Designing a minibinder against dTDP-4-dehydrorhamnose 3,5-epimerase

The target is dTDP-4-dehydrorhamnose 3,5-epimerase from Bacteria candidate phyla, an enzyme of the pathway that makes activated rhamnose. The binder is a helical protein of 84 residues.

Target sequence: MDFRPTPLPGVMVIAPRRFDDARGFFMETYHAGKFAAAGLTPRFVQFNHARSVQHTLRGLHFQFPNPQAKLVRCLTGRVFDVTVDLRRGAATYGRWFGLELSADNGLELFIPEGFAHGYLVLSDTADVEYAVNSLYEPKGQLGIAWNDPDVAVAWPAAAPLLSTKDQLLPRLRDLDNPFAGWDEKAGRSGG

Starting binder sequence: SEELAEKYGVFSEKQLENLWDSIKQMPQKSEKEMKNMLRIALRNLIENSSGGNLSEEEKEKIVKAKTKILLEKWEKAKKEAKKQ

Computed backbone of the complex, before any changes:
Amino acid sequence: MDFRPTPLPGVMVIAPRRFDDARGFFMETYHAGKFAAAGLTPRFVQFNHARSVQHTLRGLHFQFPNPQAKLVRCLTGRVFDVTVDLRRGAATYGRWFGLELSADNGLELFIPEGFAHGYLVLSDTADVEYAVNSLYEPKGQLGIAWNDPDVAVAWPAAAPLLSTKDQLLPRLRDLDNPFAGWDEKAGRSGG
Amino acid sequence: SEELAEKYGVFSEKQLENLWDSIKQMPQKSEKEMKNMLRIALRNLIENSSGGNLSEEEKEKIVKAKTKILLEKWEKAKKEAKKQ
């Protein structure tokens, strides 16, 4: 199991080892000991599965007041998976990182609390599974616009398919940002 | 800002840096697949910007030039990683 840092601090690409034989393969997609040795100690409490058709774009989502870390993998097909740093005060605030996740590459993305997450389906269909460390809360589902011109995610699609809710998400500049809680002056945010 | 994007053309230095950081993590793609991805992604960056008064011909010329530059850089990085 290989753990690769990204330019977004705390966001990790994970490459599980695949053990092939004549029957197929076996992969450890999560292992608490190996994650802890890499400095990752998530307490996953819920797993979600979504199947989507080509060009579907889901995101860019986060949950608050009970924010989530996520471990994301693609079980079938291919997606362009994106994370955006929402942590005001971080050097990477408003920056994004994108990666293709697929059944073929077996890659996973670990996303800490304080990031928005989304993906674009590239194949005819895709199955995405993600583990979270806080239970899903419908009233806490928030996000930023997929096409925010300040964030400027380079989505490889001309006309993505979005839900009505995702089409109406605010720009980052207009977000009442709950992850603005750290102050470099050693003070504490009131917000 | 819109002003900075217009001053430096349709792509800011940050936009190109973010794109590079992502594609350097995709050495598994073929050259053809990466070229097509870059063309689409760079076109979307132009269309989502308020880069203003560019003709379709100018947009296409810019996208082709930037695709070539990024693709060459990506192929070089892929070859250097293979030597390690």

The site on the target spans strand residues, including F80 and the stretch from G94 to E100, and loops around P7 and from W146 to A157. Helix 2 of the binder lies mostly against the strands, while helix 3 runs along the loop segment from A152 to A157.

All structures and effects described here are computed, not measured. Each variant is compared with the parent sequence, meaning the best design up to that point. Mutations always refer to the binder.

Variant 1. The Q25->F change seems to help predicted binding. Q25, in helix 2, rests against the target's F97, and the phenylalanine keeps that contact while also reaching V13. An aromatic ring probably suits these nonpolar neighbors better than a polar amide does. Elsewhere, binder L19 meets target W96 and binder M37 meets target P156. This variant becomes the parent sequence.

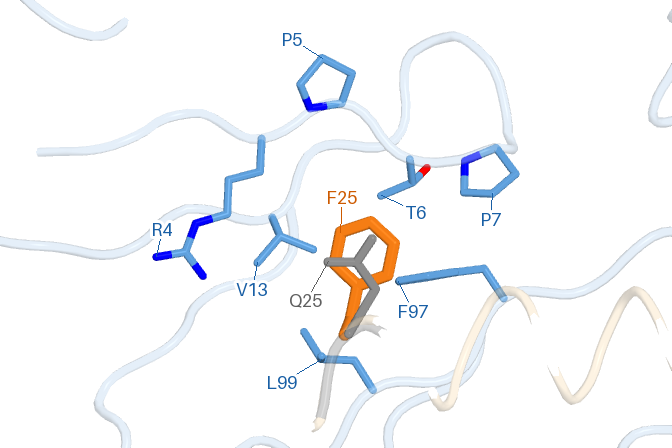
Q25->F near target P7, V13 and F97, with the old side chain in gray, the new one in orange and target residues in blue. These views use one predicted model apiece and draw its polar contacts as dashes; the text goes by what most predictions agree on, which may be fewer bonds.

Variant 2. N44->P pushes predicted binding sharply downward. In the parent sequence, N44 of helix 3 hydrogen-bonds to the target backbone at W155 and A157. With proline, the binder has no reliable placement on the target. Proline cannot donate a hydrogen bond and tends to disrupt helices, and either property could be responsible. N44 stays.

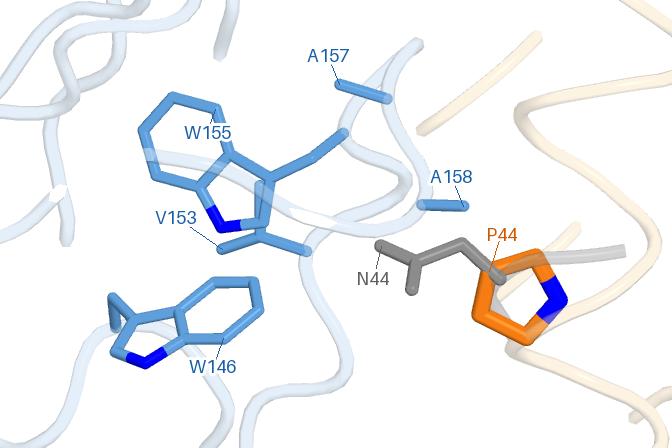
N44->P with target W146, W155 and A157.

Variant 3. Introduce A41->L and what you get is a steep decline in predicted binding. The methyl group of A41, in helix 3, sits against the target's A154, whereas the leucine variant gives no trustworthy model of the complex. The likely reason is that the helix lies too close to the target loop here to admit a larger side chain. The mutation is dropped.

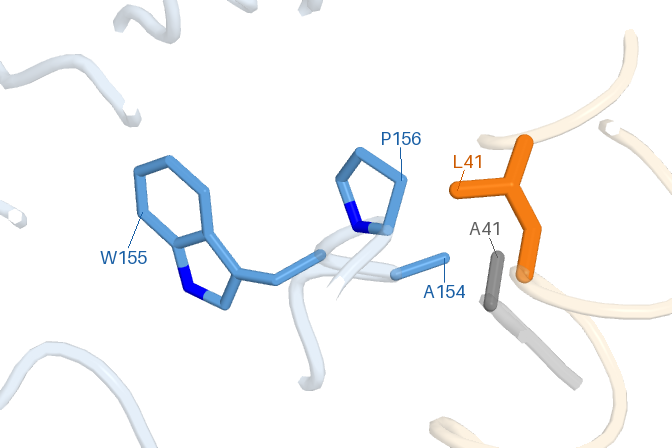
A41->L beside target A154, W155 and P156.

Variant 4. Together, M37->L and L45->V seem to hurt predicted binding. Both are in helix 3. M37 contacts the target's F80 and P156, but leucine loses F80 and only grazes P156. L45 covers target A152 and A154, and valine retains just A154. Each replacement stays hydrophobic but has less reach, which may leave the interface less well filled. Their separate effects are unknown, and neither is kept.

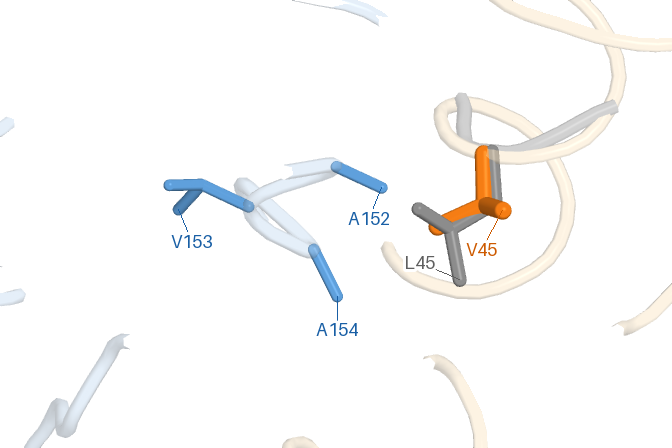
L45->V next to target A152, V153 and A154.

Variant 5. Basically, M37->F moves predicted binding upward. The phenylalanine lies against the same target residues as the methionine, F80 and P156, so the identity of the partners does not explain the gain. Plausibly, a broad, rigid ring fills the space between an aromatic residue and a proline better than a flexible chain does. F37 joins the parent sequence.

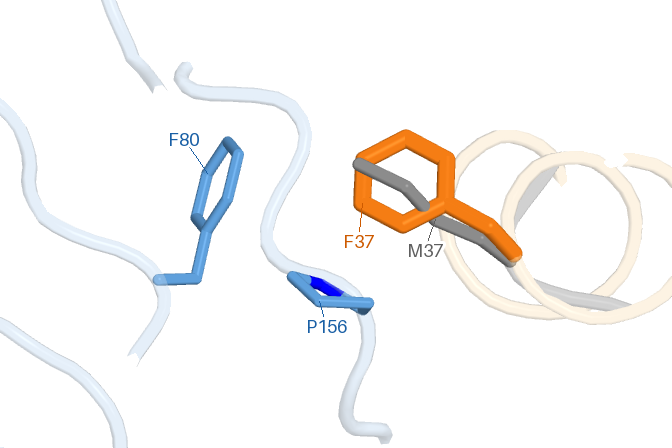
M37->F with target F80 and P156.

Variant 6. Introduce E17->Q and S22->F, both in helix 2, and the result is a large drop in predicted binding. In the parent sequence, E17 just brushes the target's R95, while S22 nestles against W96 and G98 and hydrogen-bonds to the G98 backbone. The variant cannot be placed on the target with any confidence. A bulky ring where serine approaches the strand so closely is a reasonable suspect, but the lost negative charge near R95 may also matter. Both mutations are discarded.

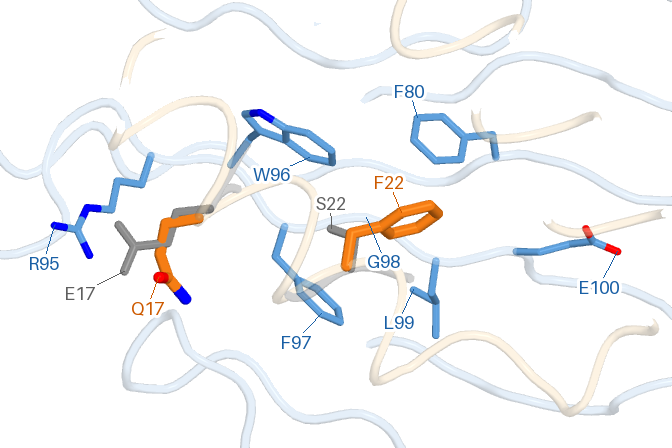
S22->F and E17->Q with target R95, W96, F97 and G98.

Variant 7. The I40->L change appears to improve modelled binding. I40, in helix 3, touches the target's P156 and A157. Leucine touches only P156, while nearby binder N44 gains a contact with target W155. The contacts give no clear reason for the improvement, though leucine is generally more favorable in a helix than beta-branched isoleucine and may let this one seat better. L40 is carried forward.

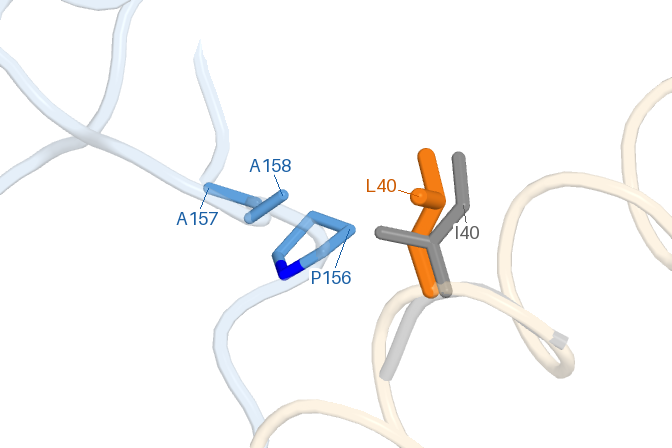
I40->L beside target P156, A157 and A158.

Variant 8. S22->Q pushes predicted binding downward. Like serine, glutamine contacts the target's W96 and hydrogen-bonds to the G98 backbone. It adds a bond to the W96 backbone and packs against F97 in place of G98. However, binder F25 loses its contact with target V13. The longer side chain may nudge helix 2 out of position, costing more than the added bond returns. S22 is retained.

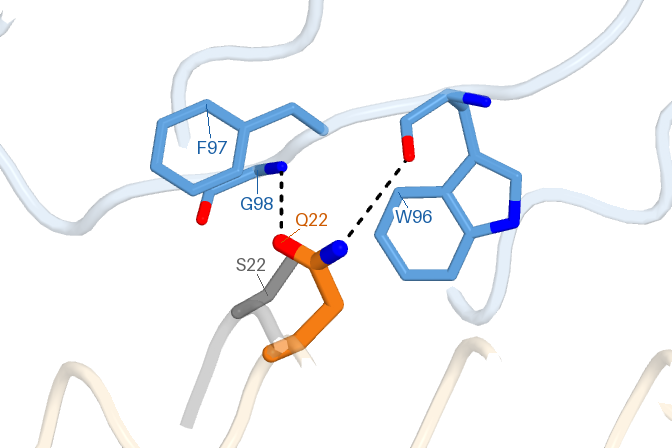
S22->Q along target W96, F97 and G98.

Variant 9. Introduce L40->F and the computed binding declines. Leucine and phenylalanine both rest on the target's P156, so the ring adds bulk without finding a new partner. The contacts alone do not account for the loss, but leucine's shape may fit this part of the loop better. The parent sequence is unchanged.

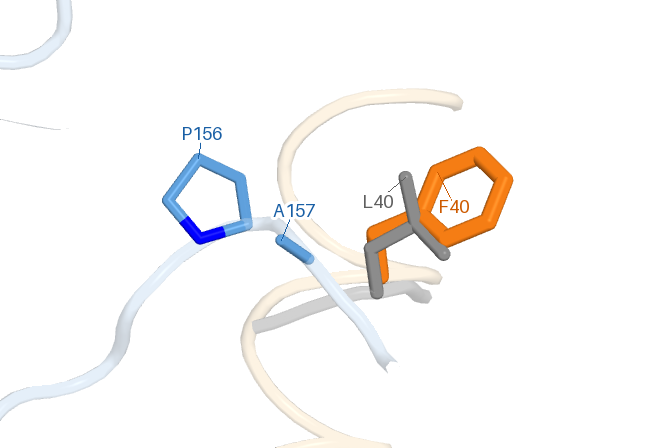
L40->F near target P156 and A157.

Variant 10. The Q15->W change seems to weaken predicted binding. Q15, in helix 2, lies against the target's A152. Tryptophan keeps that contact, hydrogen-bonds to the A152 backbone and extends to A154, and binder N48 gains a hydrogen bond to target N147. These additions leave the decline unexplained, although fitting a large ring against the loop could carry a cost of its own. Q15 stays.

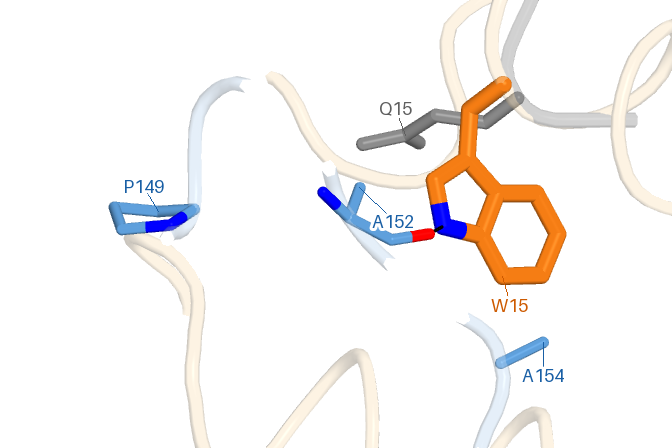
Q15->W with target P149, A152 and A154.

Variant 11. Basically, L40->Y sends predicted binding downward. Tyrosine sits on the target's P156 just as leucine does, and its hydroxyl picks up no hydrogen bond to the target. Taken with the phenylalanine result, this suggests that position 40 prefers a medium aliphatic side chain to an aromatic one. Leucine remains in place.

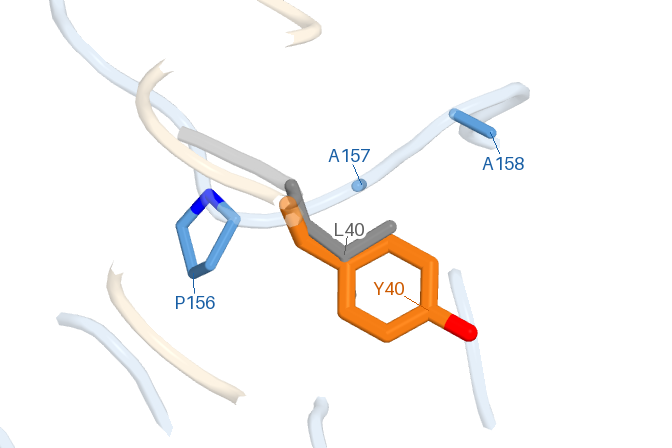
L40->Y near target P156, A157 and A158.

Variant 12. With A41->F, what you get is a severe decline in predicted binding. The alanine's close contact with the target's A154 gives way to a complex with no dependable arrangement. Leucine behaves the same way, which supports the inference that this spot has room only for a very small side chain. A41 is kept.

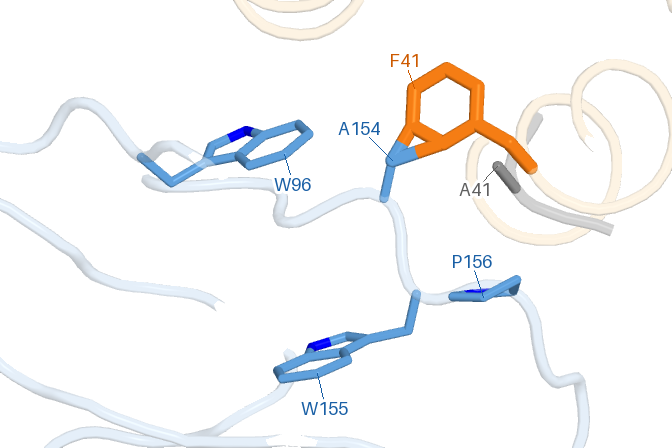
A41->F with target W96, A154, W155 and P156.

Variant 13. The paired D21->N and N44->T changes seem to help predicted binding. In helix 2, D21 touches the target's P7 and forms a salt bridge with R95. Asparagine keeps the P7 contact and gives up the salt bridge, but binder E17 now pairs with R95 instead. In helix 3, N44 at this stage packs against target W155 and hydrogen-bonds to the A157 backbone. Threonine does both and also bonds to the W155 backbone, so a short hydroxyl-bearing side chain may be well matched to this loop. The gain cannot be assigned to either mutation alone, and both enter the parent sequence.

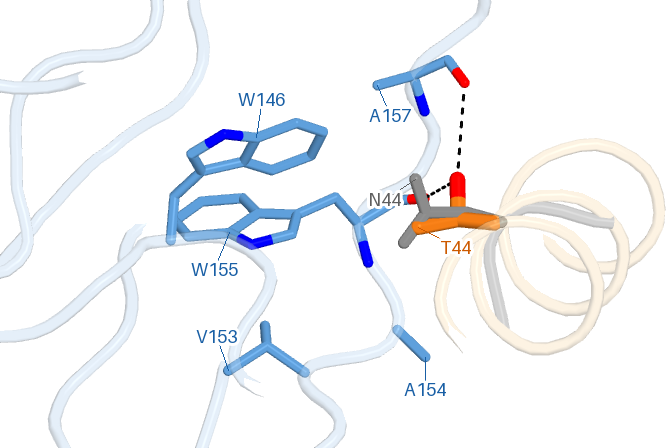
N44->T with target W146, W155 and A157.

Variant 14. Y8->L and I46->L together push predicted binding essentially nowhere. Position 8 is in helix 1 and position 46 in helix 3, and neither makes lasting contact with the target before or after mutation. A neutral result is consistent with their lying outside the interface. The parent sequence keeps Y8 and I46.

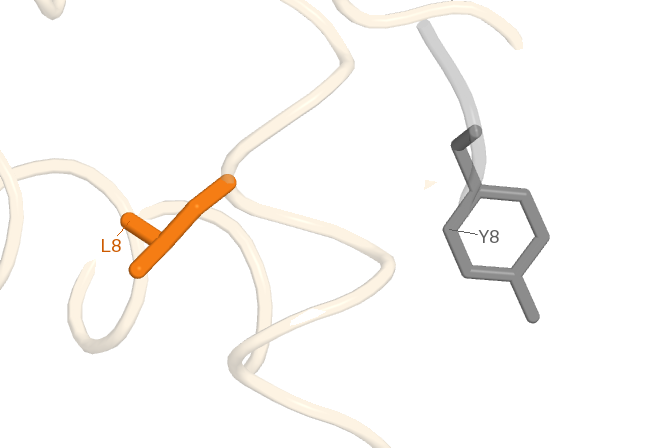
Y8->L, with the old binder overlaid on the new pose and no target residue near enough to be drawn.

Variant 15. Introduce Q15->Y and what you get is weaker predicted binding. Tyrosine preserves glutamine's contact with the target's A152 and adds a hydrogen bond to the D150 backbone, while binder L19 gains contacts with target W96 and A154. As with tryptophan, the interface looks richer but fares worse, and the contacts do not show why. Large aromatic rings appear poorly suited to this position, and the mutation is not adopted.

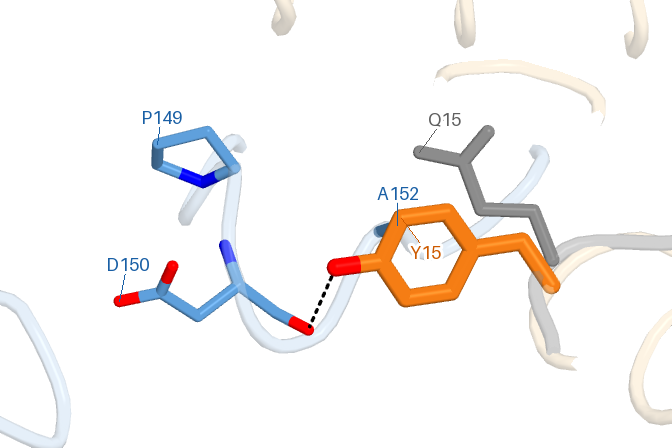
Q15->Y beside target P149, D150 and A152.

Variant 16. The K14->R change seems to do next to nothing for predicted binding. K14, in helix 2, makes only glancing contact with the target's G94, R95 and D150. Arginine hydrogen-bonds to the backbone of target Y93 and lies against R95, which puts like charges close together. The new bond and the repulsion may roughly cancel. K14 stays.

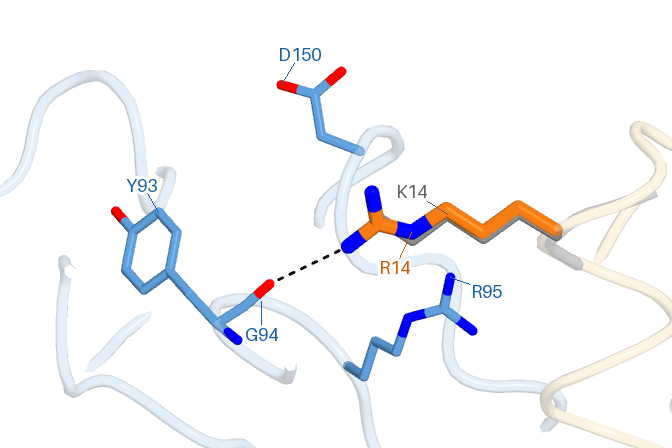
K14->R with target Y93, G94, R95 and D150.

The best design overall is variant 13, which carries D21->N, Q25->F, M37->F, I40->L and N44->T. It is predicted to bind far better than the starting design, and its interface is modelled with confidence.

Final binder sequence: SEELAEKYGVFSEKQLENLWNSIKFMPQKSEKEMKNFLRLALRTLIENSSGGNLSEEEKEKIVKAKTKILLEKWEKAKKEAKKQ

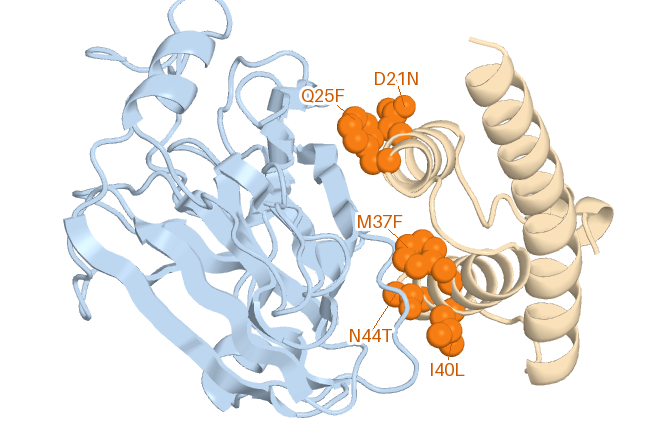
The final complex, with the target in pale blue, the binder in pale orange and side chains that differ from the start as orange spheres.

For this target, the predictions favor aromatic side chains on the nonpolar patches: binder F25 over target T6, P7, V13 and F97, and binder F37 against target F80 and P156. They favor leucine at binder position 40, on target P156, and small residues where the helices come closest, with binder S22 at target G98 and binder A41 at target A154. Position 44 appears to need a compact polar residue that bonds to the target backbone at W155 and A157. Threonine fills that role in the best design, though it is tested only together with N21.

Around this core, binder N18 packs against target W96, M26 against F80 and L99, and L45 against A152 and A154. Binder E17 and K29 form salt bridges with target R95 and E100, respectively.

The predictions argue against larger side chains at binder positions 22 and 41, proline at 44, aromatic rings at 15 and 40, and shortening 37 and 45 together. Added hydrogen bonds do not by themselves improve computed binding here, and matching side-chain size to the available space appears to be the better guide.